Target, a glutaredoxin-like protein from an unclassified Coemansia: MVAKRGAQRLMLTMFTHNRCQLCVHAKEALEHVRQQIPFDIKEVDIRKPGNEAWFEEYKHDVPVIHVNDEFLLWHRVDVAETVAKLQKIQESGSGQQSSAGPGDTRE

Starting binder, a nanobody (VHH): QVQLVESGGGLVQPRGSLRLSCAASGFSGKFNAMSWYRQAPGKEREMVSTIVIATGEENYSDSVKGRFTISRDNAKNTVYLHMNSLKPEDTAVYYCNAKGTRPTPWGQGTQVTVSS

Backbone model:
């Protein structure tokens, strides 16, 4: 349970495959993003069996990033822009679970 | 079952303008974004613009920034692509695609041809 104001859990999904040079660069940029705003991340290999519909949708767009199952961005991860987008999403969800605790996000 | 119908394509002169429409029907679940893609002859389909429904955030590929504008109407099931300053390189079949928790199928697309 999220107890803190503005402390919404961010779950990223990165749609990728193993021959994707932009995906390598995106992973590196996301590590820098994570230094500024915490998130969990999983990767979905669009070429694995069972992901055929994702492959058809995203095969020319990888990397594609969703946050909390919603589309966020594709191809390039600009660190500053991505931090700002994630902060905005976190702020939009801040009223969903009331938190009375003081929020201190100094990192 | 979502069905997406693209329309508004046609033949236009360079520096001209065109508005594409994307109507979604039969979609009972929520989608969180609508994207425009294009596929030029001999090239792979590429995403050119996306609008996030909840926030209204617009995203554009570098090739169309400043020239194309994505918008939606009050009905919430129709998205537009306003294309200005068109170039021959913009010649392609344009598709829209709804983004949600599950992938959605592609529509037939609408042809945009910019004469040289």
């Amino acid at each position: 349970m999220v107890a803190k104001r503005g402390a919404q859990r961010l779950m990223l999904t990165m749609f990728t495959h193993n021959r994707c040079q932009l995906c390598v660069h995106a992973k590196e940029a996301l590590e820098h993003v994570r230094q500024q705003i915490p998130f969990d991340i999983k990767e979905v290999d669009i070429r694995k069996p069972g992901n055929e519909a994702w492959f058809e949708e995203y095969k020319h767009d990888v990397p594609v990033i969703h946050v909390n199952d919603e589309f966020l961005l594709w191809h390039r991860v600009d660190v500053a822009e991505t931090v700002a987008k994630l902060q905005k999403i976190q702020e939009s969800g801040s009223g969903q679970q009331s938190s009375a605790g003081p929020g201190d996000t100094r990192e | 079952q979502v069905q997406l119908v693209e329309s508004g394509g046609g033949l236009v002169q360079p520096r001209g303008s065109l508005r594409l429409s994307c109507a979604a029907s039969g979609f009972s679940g929520k989608f969180n974004a609508m994207s425009w893609y294009r596929q030029a002859p001999g090239k792979e389909r590429e995403m050119v613009s996306t609008i996030v429904i909840a926030t209204g955030e617009e995203n554009y590929s570098d090739s169309v920034k400043g020239r194309f504008t994505i918008s939606r109407d009050n009905a919430k099931n129709t998205v537009y692509l306003h294309m200005n300053s068109l170039k021959p390189e913009d010649t392609a079949v344009y598709y829209c695609n709804a983004k949600g928790t599950r992938p959605t199928p592609w529509g037939q697309g609408t042809q945009v041809t910019v004469s040289s």

The site spanned a strand segment of the target bearing Phe71 and Trp74, nearby loops, and helices bearing Trp54, Glu57 and Lys85. The nanobody met it with all three CDR loops and with framework residues, including Tyr37, Glu44 and Met47. Its residues are numbered sequentially, not by an antibody scheme. All structures and binding changes below were computed from modelled interfaces, and none was measured.

## Mutant 1: Pro103Ile

The binder carrying Pro103Ile was predicted to underperform the running best, at this point the starting design. In CDR3, Pro103 had rested against the target's helical Ala53, Trp54 and Glu57. The mutant could not be placed reliably. Proline restricts the backbone, so it may have held a loop shape that isoleucine did not.

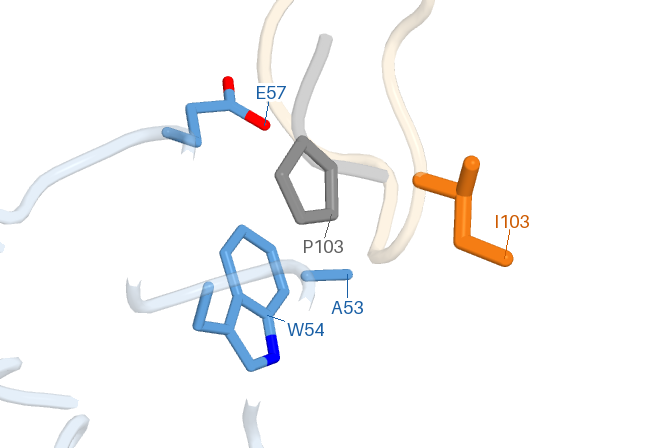
Pro103Ile beside target Ala53, Trp54 and Glu57, with the old side chain gray, the new one orange and target residues blue. These views use one predicted model apiece and draw its polar contacts as dashes; a bond that most other predictions lack is treated as absent in the text.

## Mutant 2: Asn59Asp

The Asn59Asp variant showed essentially unchanged predicted binding. Asn59, in CDR2, had hydrogen-bonded to target Lys85, but the aspartate lay against target Trp74 instead of pairing with that lysine. The binder shifted, bringing its Ile53 onto target Ser99 while losing the hydrogen bond from its Asn32 to the target's Asp69 backbone. Gains and losses apparently cancelled.

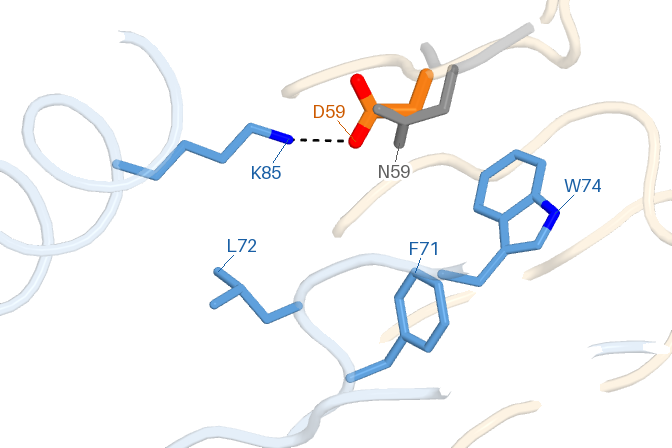
Asn59Asp with target Phe71, Leu72, Trp74 and Lys85.

## Mutant 3: Arg102Ile

For binding to the target, Arg102Ile was computed to be neutral. Arg102, in CDR3, had only grazed target Trp54, which suggested there was little to lose. The mutant's placement was too uncertain to show what the isoleucine did.

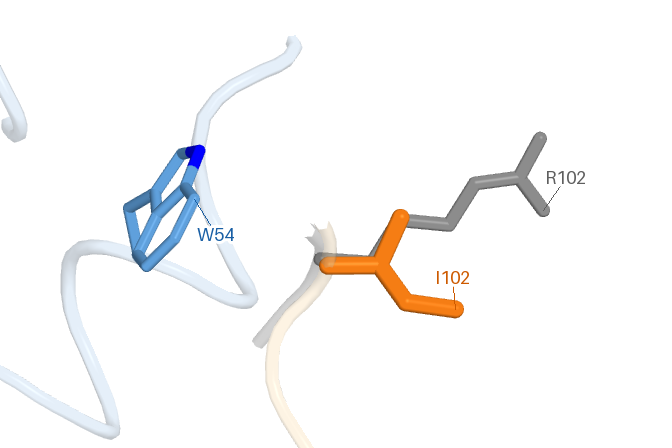
Arg102Ile near target Trp54.

## Mutant 4: Asn32Asp

Against the target, the Asn32Asp variant was predicted to perform worse than the running best. Asn32, in CDR1, had hydrogen-bonded to the backbone of target Asp69 and leaned on Glu70. No dependable model of the mutant complex emerged, but a negative charge beside two acidic residues was a plausible cause.

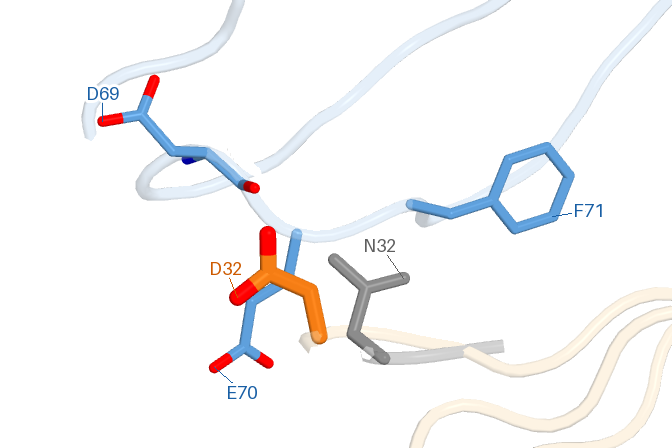
Asn32Asp with target Asp69, Glu70 and Phe71.

## Mutant 5: Lys99Ile

The binder carrying Lys99Ile was expected to match the running best in binding. Lys99, in CDR3, had formed a salt bridge with target Glu57 and contacted Tyr58. Isoleucine cannot form such a bridge, so the charge seemed dispensable, although the mutant's position on the target was unresolved.

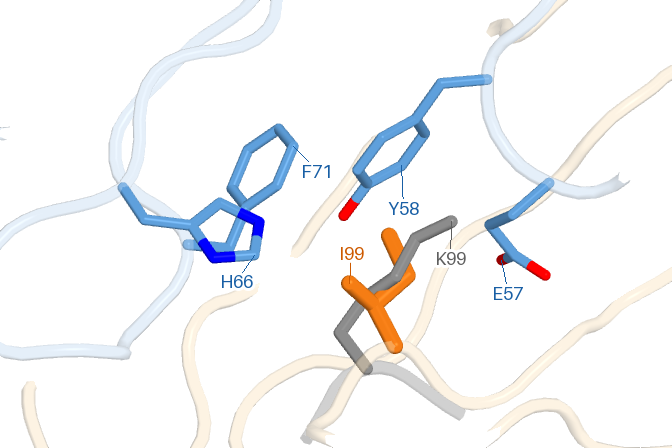
Lys99Ile with target Glu57, Tyr58, His66 and Phe71.

## Mutant 6: Glu57Ile

The Glu57Ile variant showed far better predicted binding and became the running best. The binder's Glu57, in CDR2, had formed a salt bridge with target Lys85. Isoleucine kept contact with that lysine and also reached Lys88 and Ile89 on the same helix, while binder Thr55 settled against Ile89.

Lysine has a long hydrocarbon stem, so a lysine-rich surface can offer a nonpolar patch. Covering this one probably outweighed the loss of the exposed salt bridge and of contacts elsewhere, including the bond from binder Asn32 to target Asp69.

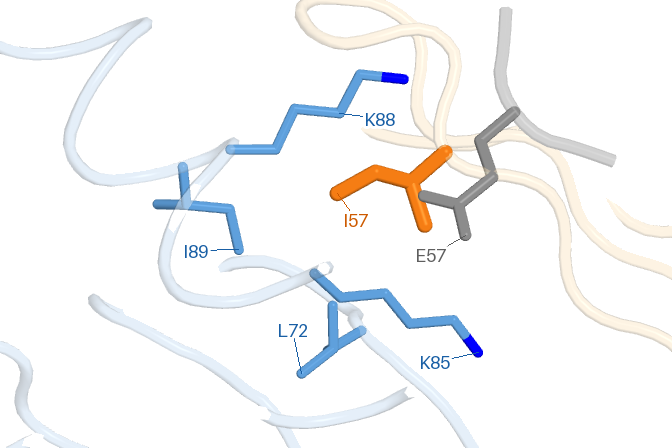
Binder Glu57Ile with target Leu72, Lys85, Lys88 and Ile89.

## Mutant 7: Ser28Thr + Thr104Ser

For predicted binding, Ser28Thr + Thr104Ser was strongly beneficial, and both mutations joined the running best. Position 28, in CDR1, made no consistent contact before or after. In CDR3, Ser104 brushed target Glu57 where the threonine had made no lasting contact, and Pro103 eased away from that glutamate. These small changes did not explain so large a gain, and neither mutation could be credited alone.

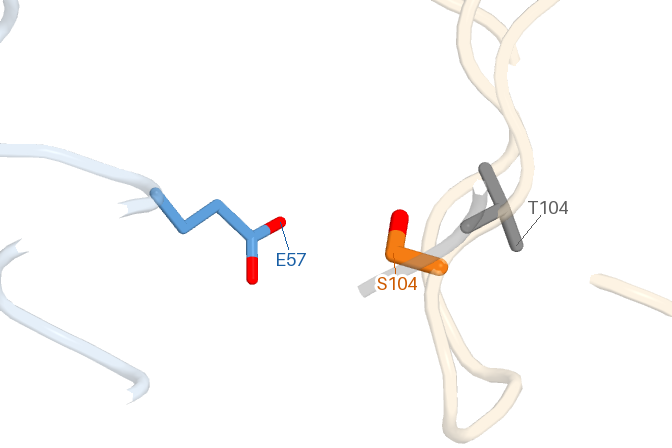
Thr104Ser near target Glu57.

## Mutant 8: Thr50Ile

Against the target, the Thr50Ile variant performed far worse than the running best in the model. Both side chains at this CDR2 position met target Phe71 and Trp74. Around them, however, binder Asn32, Ala33 and Thr55 lost their contacts with target Glu70, Phe71 and Ile89, respectively. The larger isoleucine may have propped the surfaces apart, even though its chemistry suited aromatic neighbours.

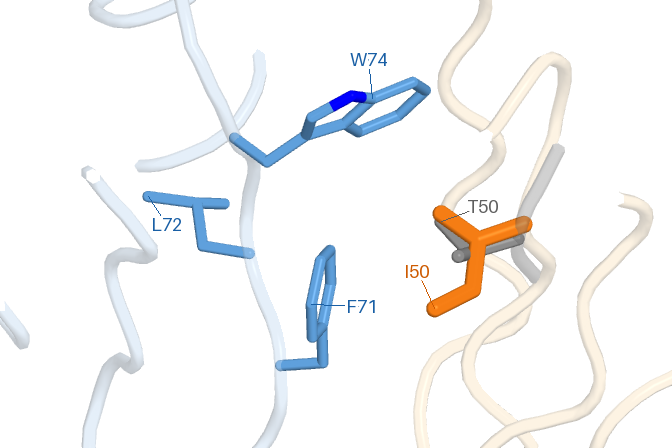
Thr50Ile with target Phe71, Leu72 and Trp74.

## Mutant 9: Lys99Phe

The binder carrying Lys99Phe was predicted to bind far more weakly than the running best. Lys99 now lay against target Phe71 while still bridging to target Glu57. The mutant had no trustworthy placement. Since isoleucine had been tolerated earlier, the broad, rigid ring was a likelier cause than the missing charge.

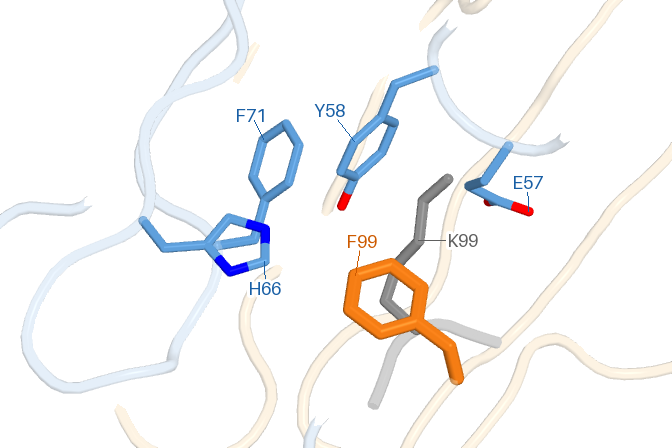
Lys99Phe with target Glu57, Tyr58, His66 and Phe71.

## Mutant 10: Ile57Val + Lys99Arg

The Ile57Val + Lys99Arg variant showed much poorer computed binding. Binder Ile57 had by now spanned target Leu72, Lys85, Lys88 and Ile89, whereas the shorter valine reached only Lys85. Arg99 kept the salt bridge to target Glu57 and the contact with Phe71, and added a hydrogen bond to Tyr58, but the binder moved. Reduced coverage of the helix was a plausible cause, though the arginine could also have contributed.

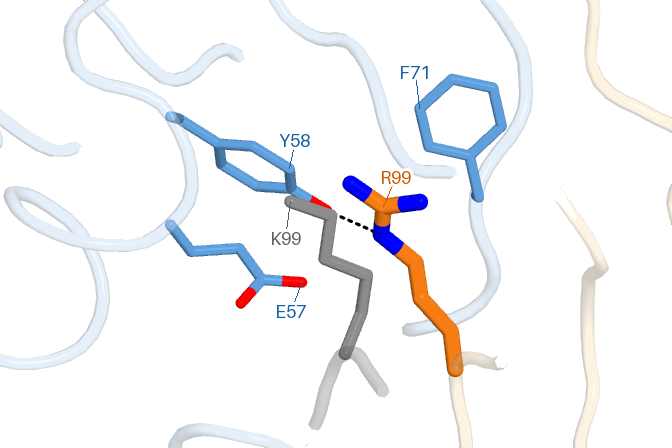
Lys99Arg with target Glu57, Tyr58 and Phe71.

## Mutant 11: Ile57Met + Asn97Asp

For binding to the target, Ile57Met + Asn97Asp was predicted to be strongly detrimental. Methionine retained target Lys85 and Lys88 but missed Leu72 and Ile89, and binder Thr55 also left Ile89. In CDR3, Asn97 had scarcely met target Glu57, and aspartate put a like charge close to it. Poorer packing, repulsion or both could have been responsible.

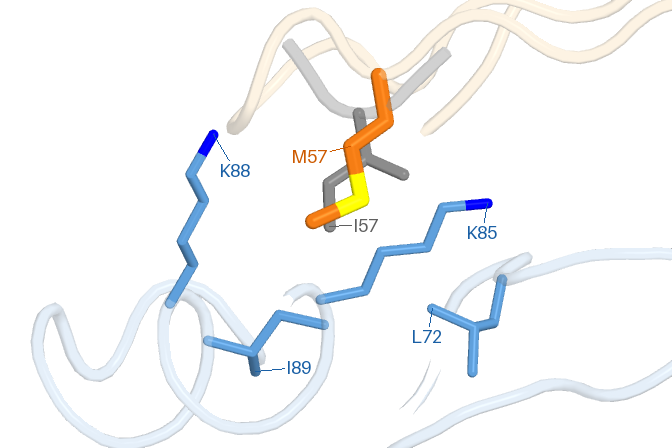
Ile57Met with target Leu72, Lys85, Lys88 and Ile89.

## Mutant 12: Arg102Val

Against the target, the Arg102Val variant was predicted to perform better than the running best, and it took over that role. In this background, Arg102 had contacted target Trp54 and formed a salt bridge with target Glu57. Valine nestled against Ala53 and Trp54. Binder Lys99 also lost its bridge to that glutamate, while the Ser104 backbone gained a hydrogen bond to it.

Nonpolar packing and the new bond apparently more than replaced two ion pairs. The similar isoleucine had been neutral in the starting design, so the benefit may have depended on the intervening mutations.

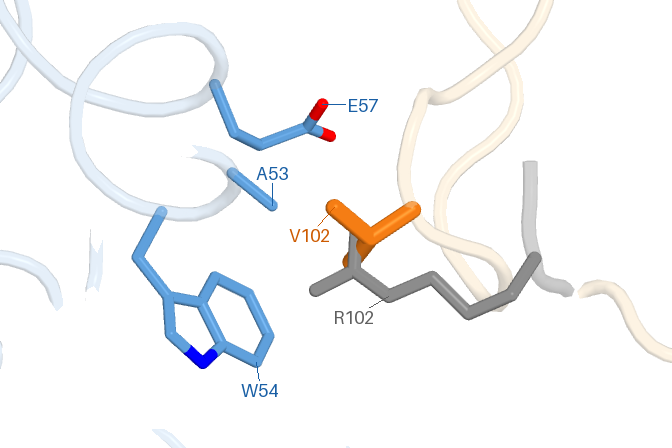
Arg102Val with target Ala53, Trp54 and Glu57.

## Mutant 13: Lys99Phe with Val102 present

The binder carrying Lys99Phe in this new background was predicted to fall far short of the running best. Lys99 had packed against target Phe71, whereas phenylalanine only skimmed Trp54, Glu57, Tyr58 and Phe71. The binder shifted, and although its Val52 met target Phe71, its Asn32, Tyr37 and Thr55 all lost contacts. With no salt bridge left to lose at position 99, this result again pointed to shape.

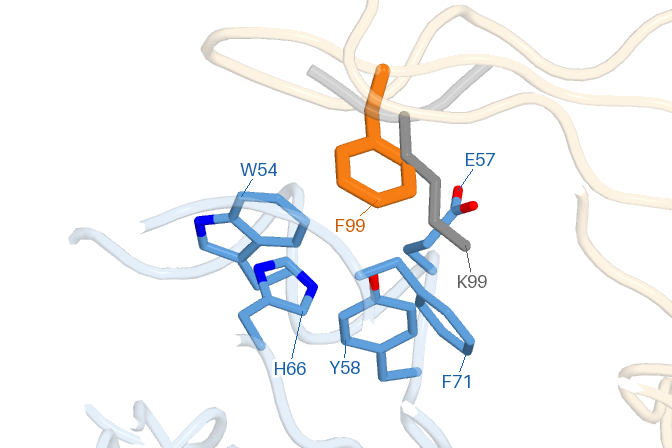
Lys99Phe with target Trp54, Glu57, Tyr58, His66 and Phe71, the old binder overlaid on the new pose.

## Mutant 14: Ala33Thr + Pro103His

The Ala33Thr + Pro103His variant showed far poorer modelled binding. Threonine at CDR1 position 33 contacted target Phe71 as alanine had, and His103, like the proline, hardly reached target Glu57. The losses lay elsewhere: binder Asn32 gave up a hydrogen bond to the target's Phe71 backbone, and Tyr37 parted from target Asp61. Either crowding at position 33 or a reshaped CDR3 might have disturbed the fit.

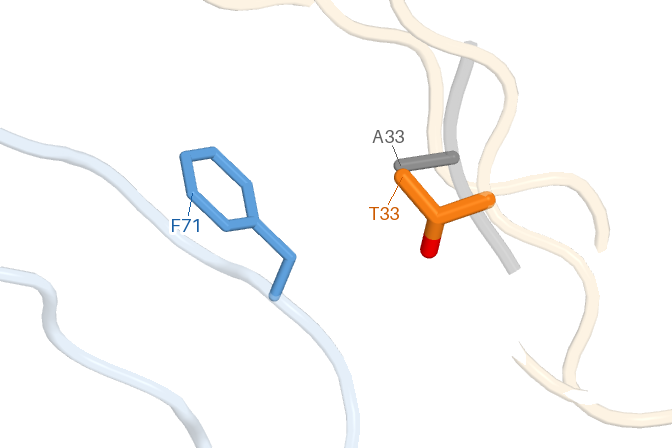
Ala33Thr beside target Phe71.

## Mutant 15: Ala33Ile + Pro103Arg

For predicted binding, Ala33Ile + Pro103Arg was strongly detrimental. The mutations enlarged the alanine facing target Phe71 and removed the proline near target Glu57. The resulting complex was too uncertain for its contacts to be read. The outcome was consistent with crowding or altered loop shape but could not distinguish them.

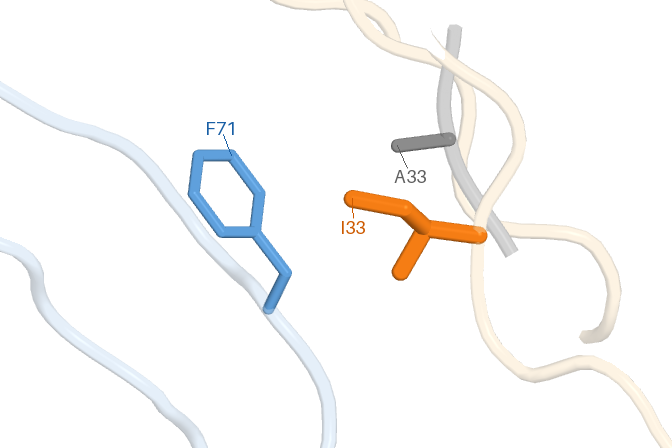
Ala33Ile beside target Phe71.

## Mutant 16: Val102Tyr

Against the target, the Val102Tyr variant was computed to perform on par with the running best, and valine was kept. Tyrosine preserved the contact with target Trp54 and exchanged Ala53 for Glu57 and His66. Position 102 appeared to have room for a ring but to gain nothing from it.

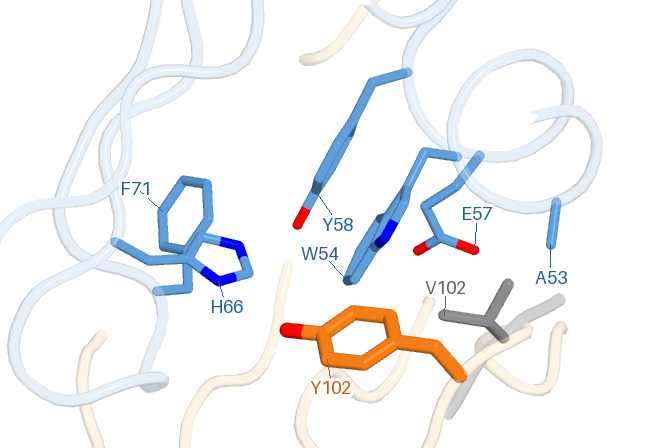
Val102Tyr with target Ala53, Trp54, Glu57, Tyr58, His66 and Phe71.

## Mutant 17: Thr101Pro

The binder carrying Thr101Pro was predicted to bind about as well as the running best, which was retained. Thr101, in CDR3, had made only glancing contact with target Glu57, and proline made no persistent contact. Neighbouring Val102 traded target Ala53 for Glu57, suggesting a small loop adjustment with no net benefit.

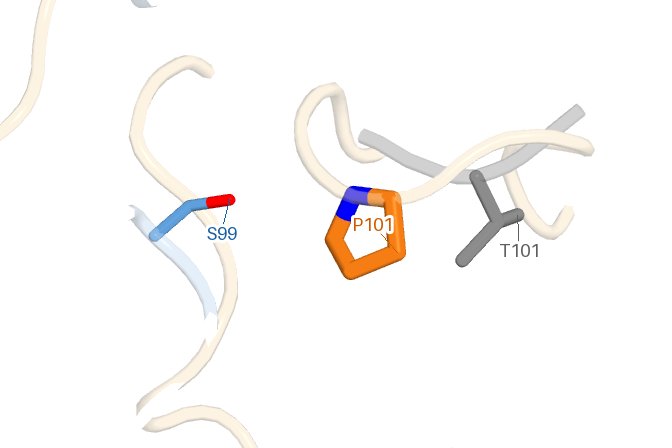
Thr101Pro with target Ser99.

## Mutant 18: Val52Leu + Thr55Val

The Val52Leu + Thr55Val variant showed about the same predicted binding and was not carried forward. In CDR2, Val52 had lightly touched target Phe71 and Leu72. The longer leucine packed against Leu72, but binder Ile57 lost that same contact. Val55 kept the backbone hydrogen bond to target Lys88 while losing Ile89. Packing thus seemed redistributed rather than increased.

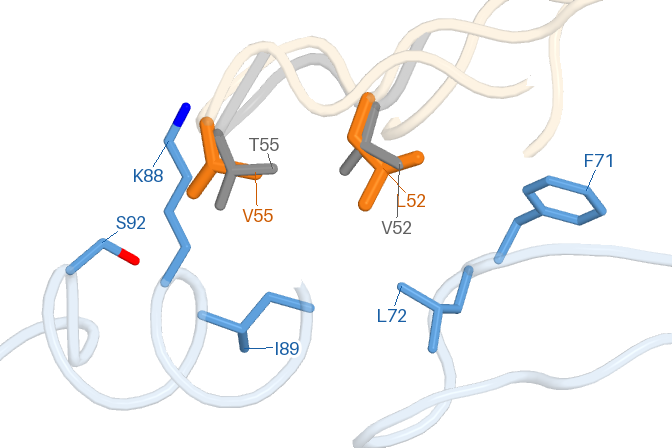
Val52Leu + Thr55Val with target Phe71, Leu72, Lys88, Ile89 and Ser92.

## The resulting design

The best design overall was mutant 12, which carried Ser28Thr + Glu57Ile + Arg102Val + Thr104Ser. It was predicted to bind far better than the start, with a confidently modelled interface.

Its sequence: QVQLVESGGGLVQPRGSLRLSCAASGFTGKFNAMSWYRQAPGKEREMVSTIVIATGIENYSDSVKGRFTISRDNAKNTVYLHMNSLKPEDTAVYYCNAKGTVPSPWGQGTQVTVSS

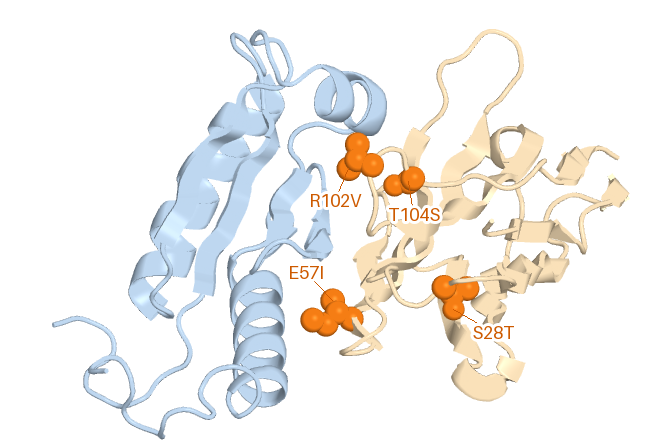
The whole final complex, with the target pale blue, the binder pale orange and side chains that differ from the start as orange spheres.

## What the target wanted

The predictions favored nonpolar contacts on two target helices. At binder position 57, isoleucine covered target Leu72, Lys85, Lys88 and Ile89, supported by Thr55. At position 102, valine or tyrosine served against target Trp54. Both positions improved on giving up a salt bridge. Ser104, which ended up hydrogen-bonded to target Glu57, was favored together with Thr28.

Between the helices, target Phe71 and Trp74 appeared to need a close fit, supplied by the binder's small Ala33 and Thr50, its Met47 and its slender Lys99. Polar residues completed the interface. Binder Asn32 hydrogen-bonded to the Phe71 backbone, Asn59 to the Leu72 backbone and Lys85, Tyr37 to Asp61, and Glu44 to His60. Binder Asp62 and Lys65 paired with target Arg76 and Glu81, though no framework position was tested.

The predictions argued against extra bulk at binder position 50, an aromatic ring at 99, a negative charge at 32 and replacement of Pro103. Less certainly, because these mutations came only in pairs, they disfavored enlarging Ala33, exchanging Ile57 for valine or methionine, and placing an aspartate at 97 beside the target's Glu57.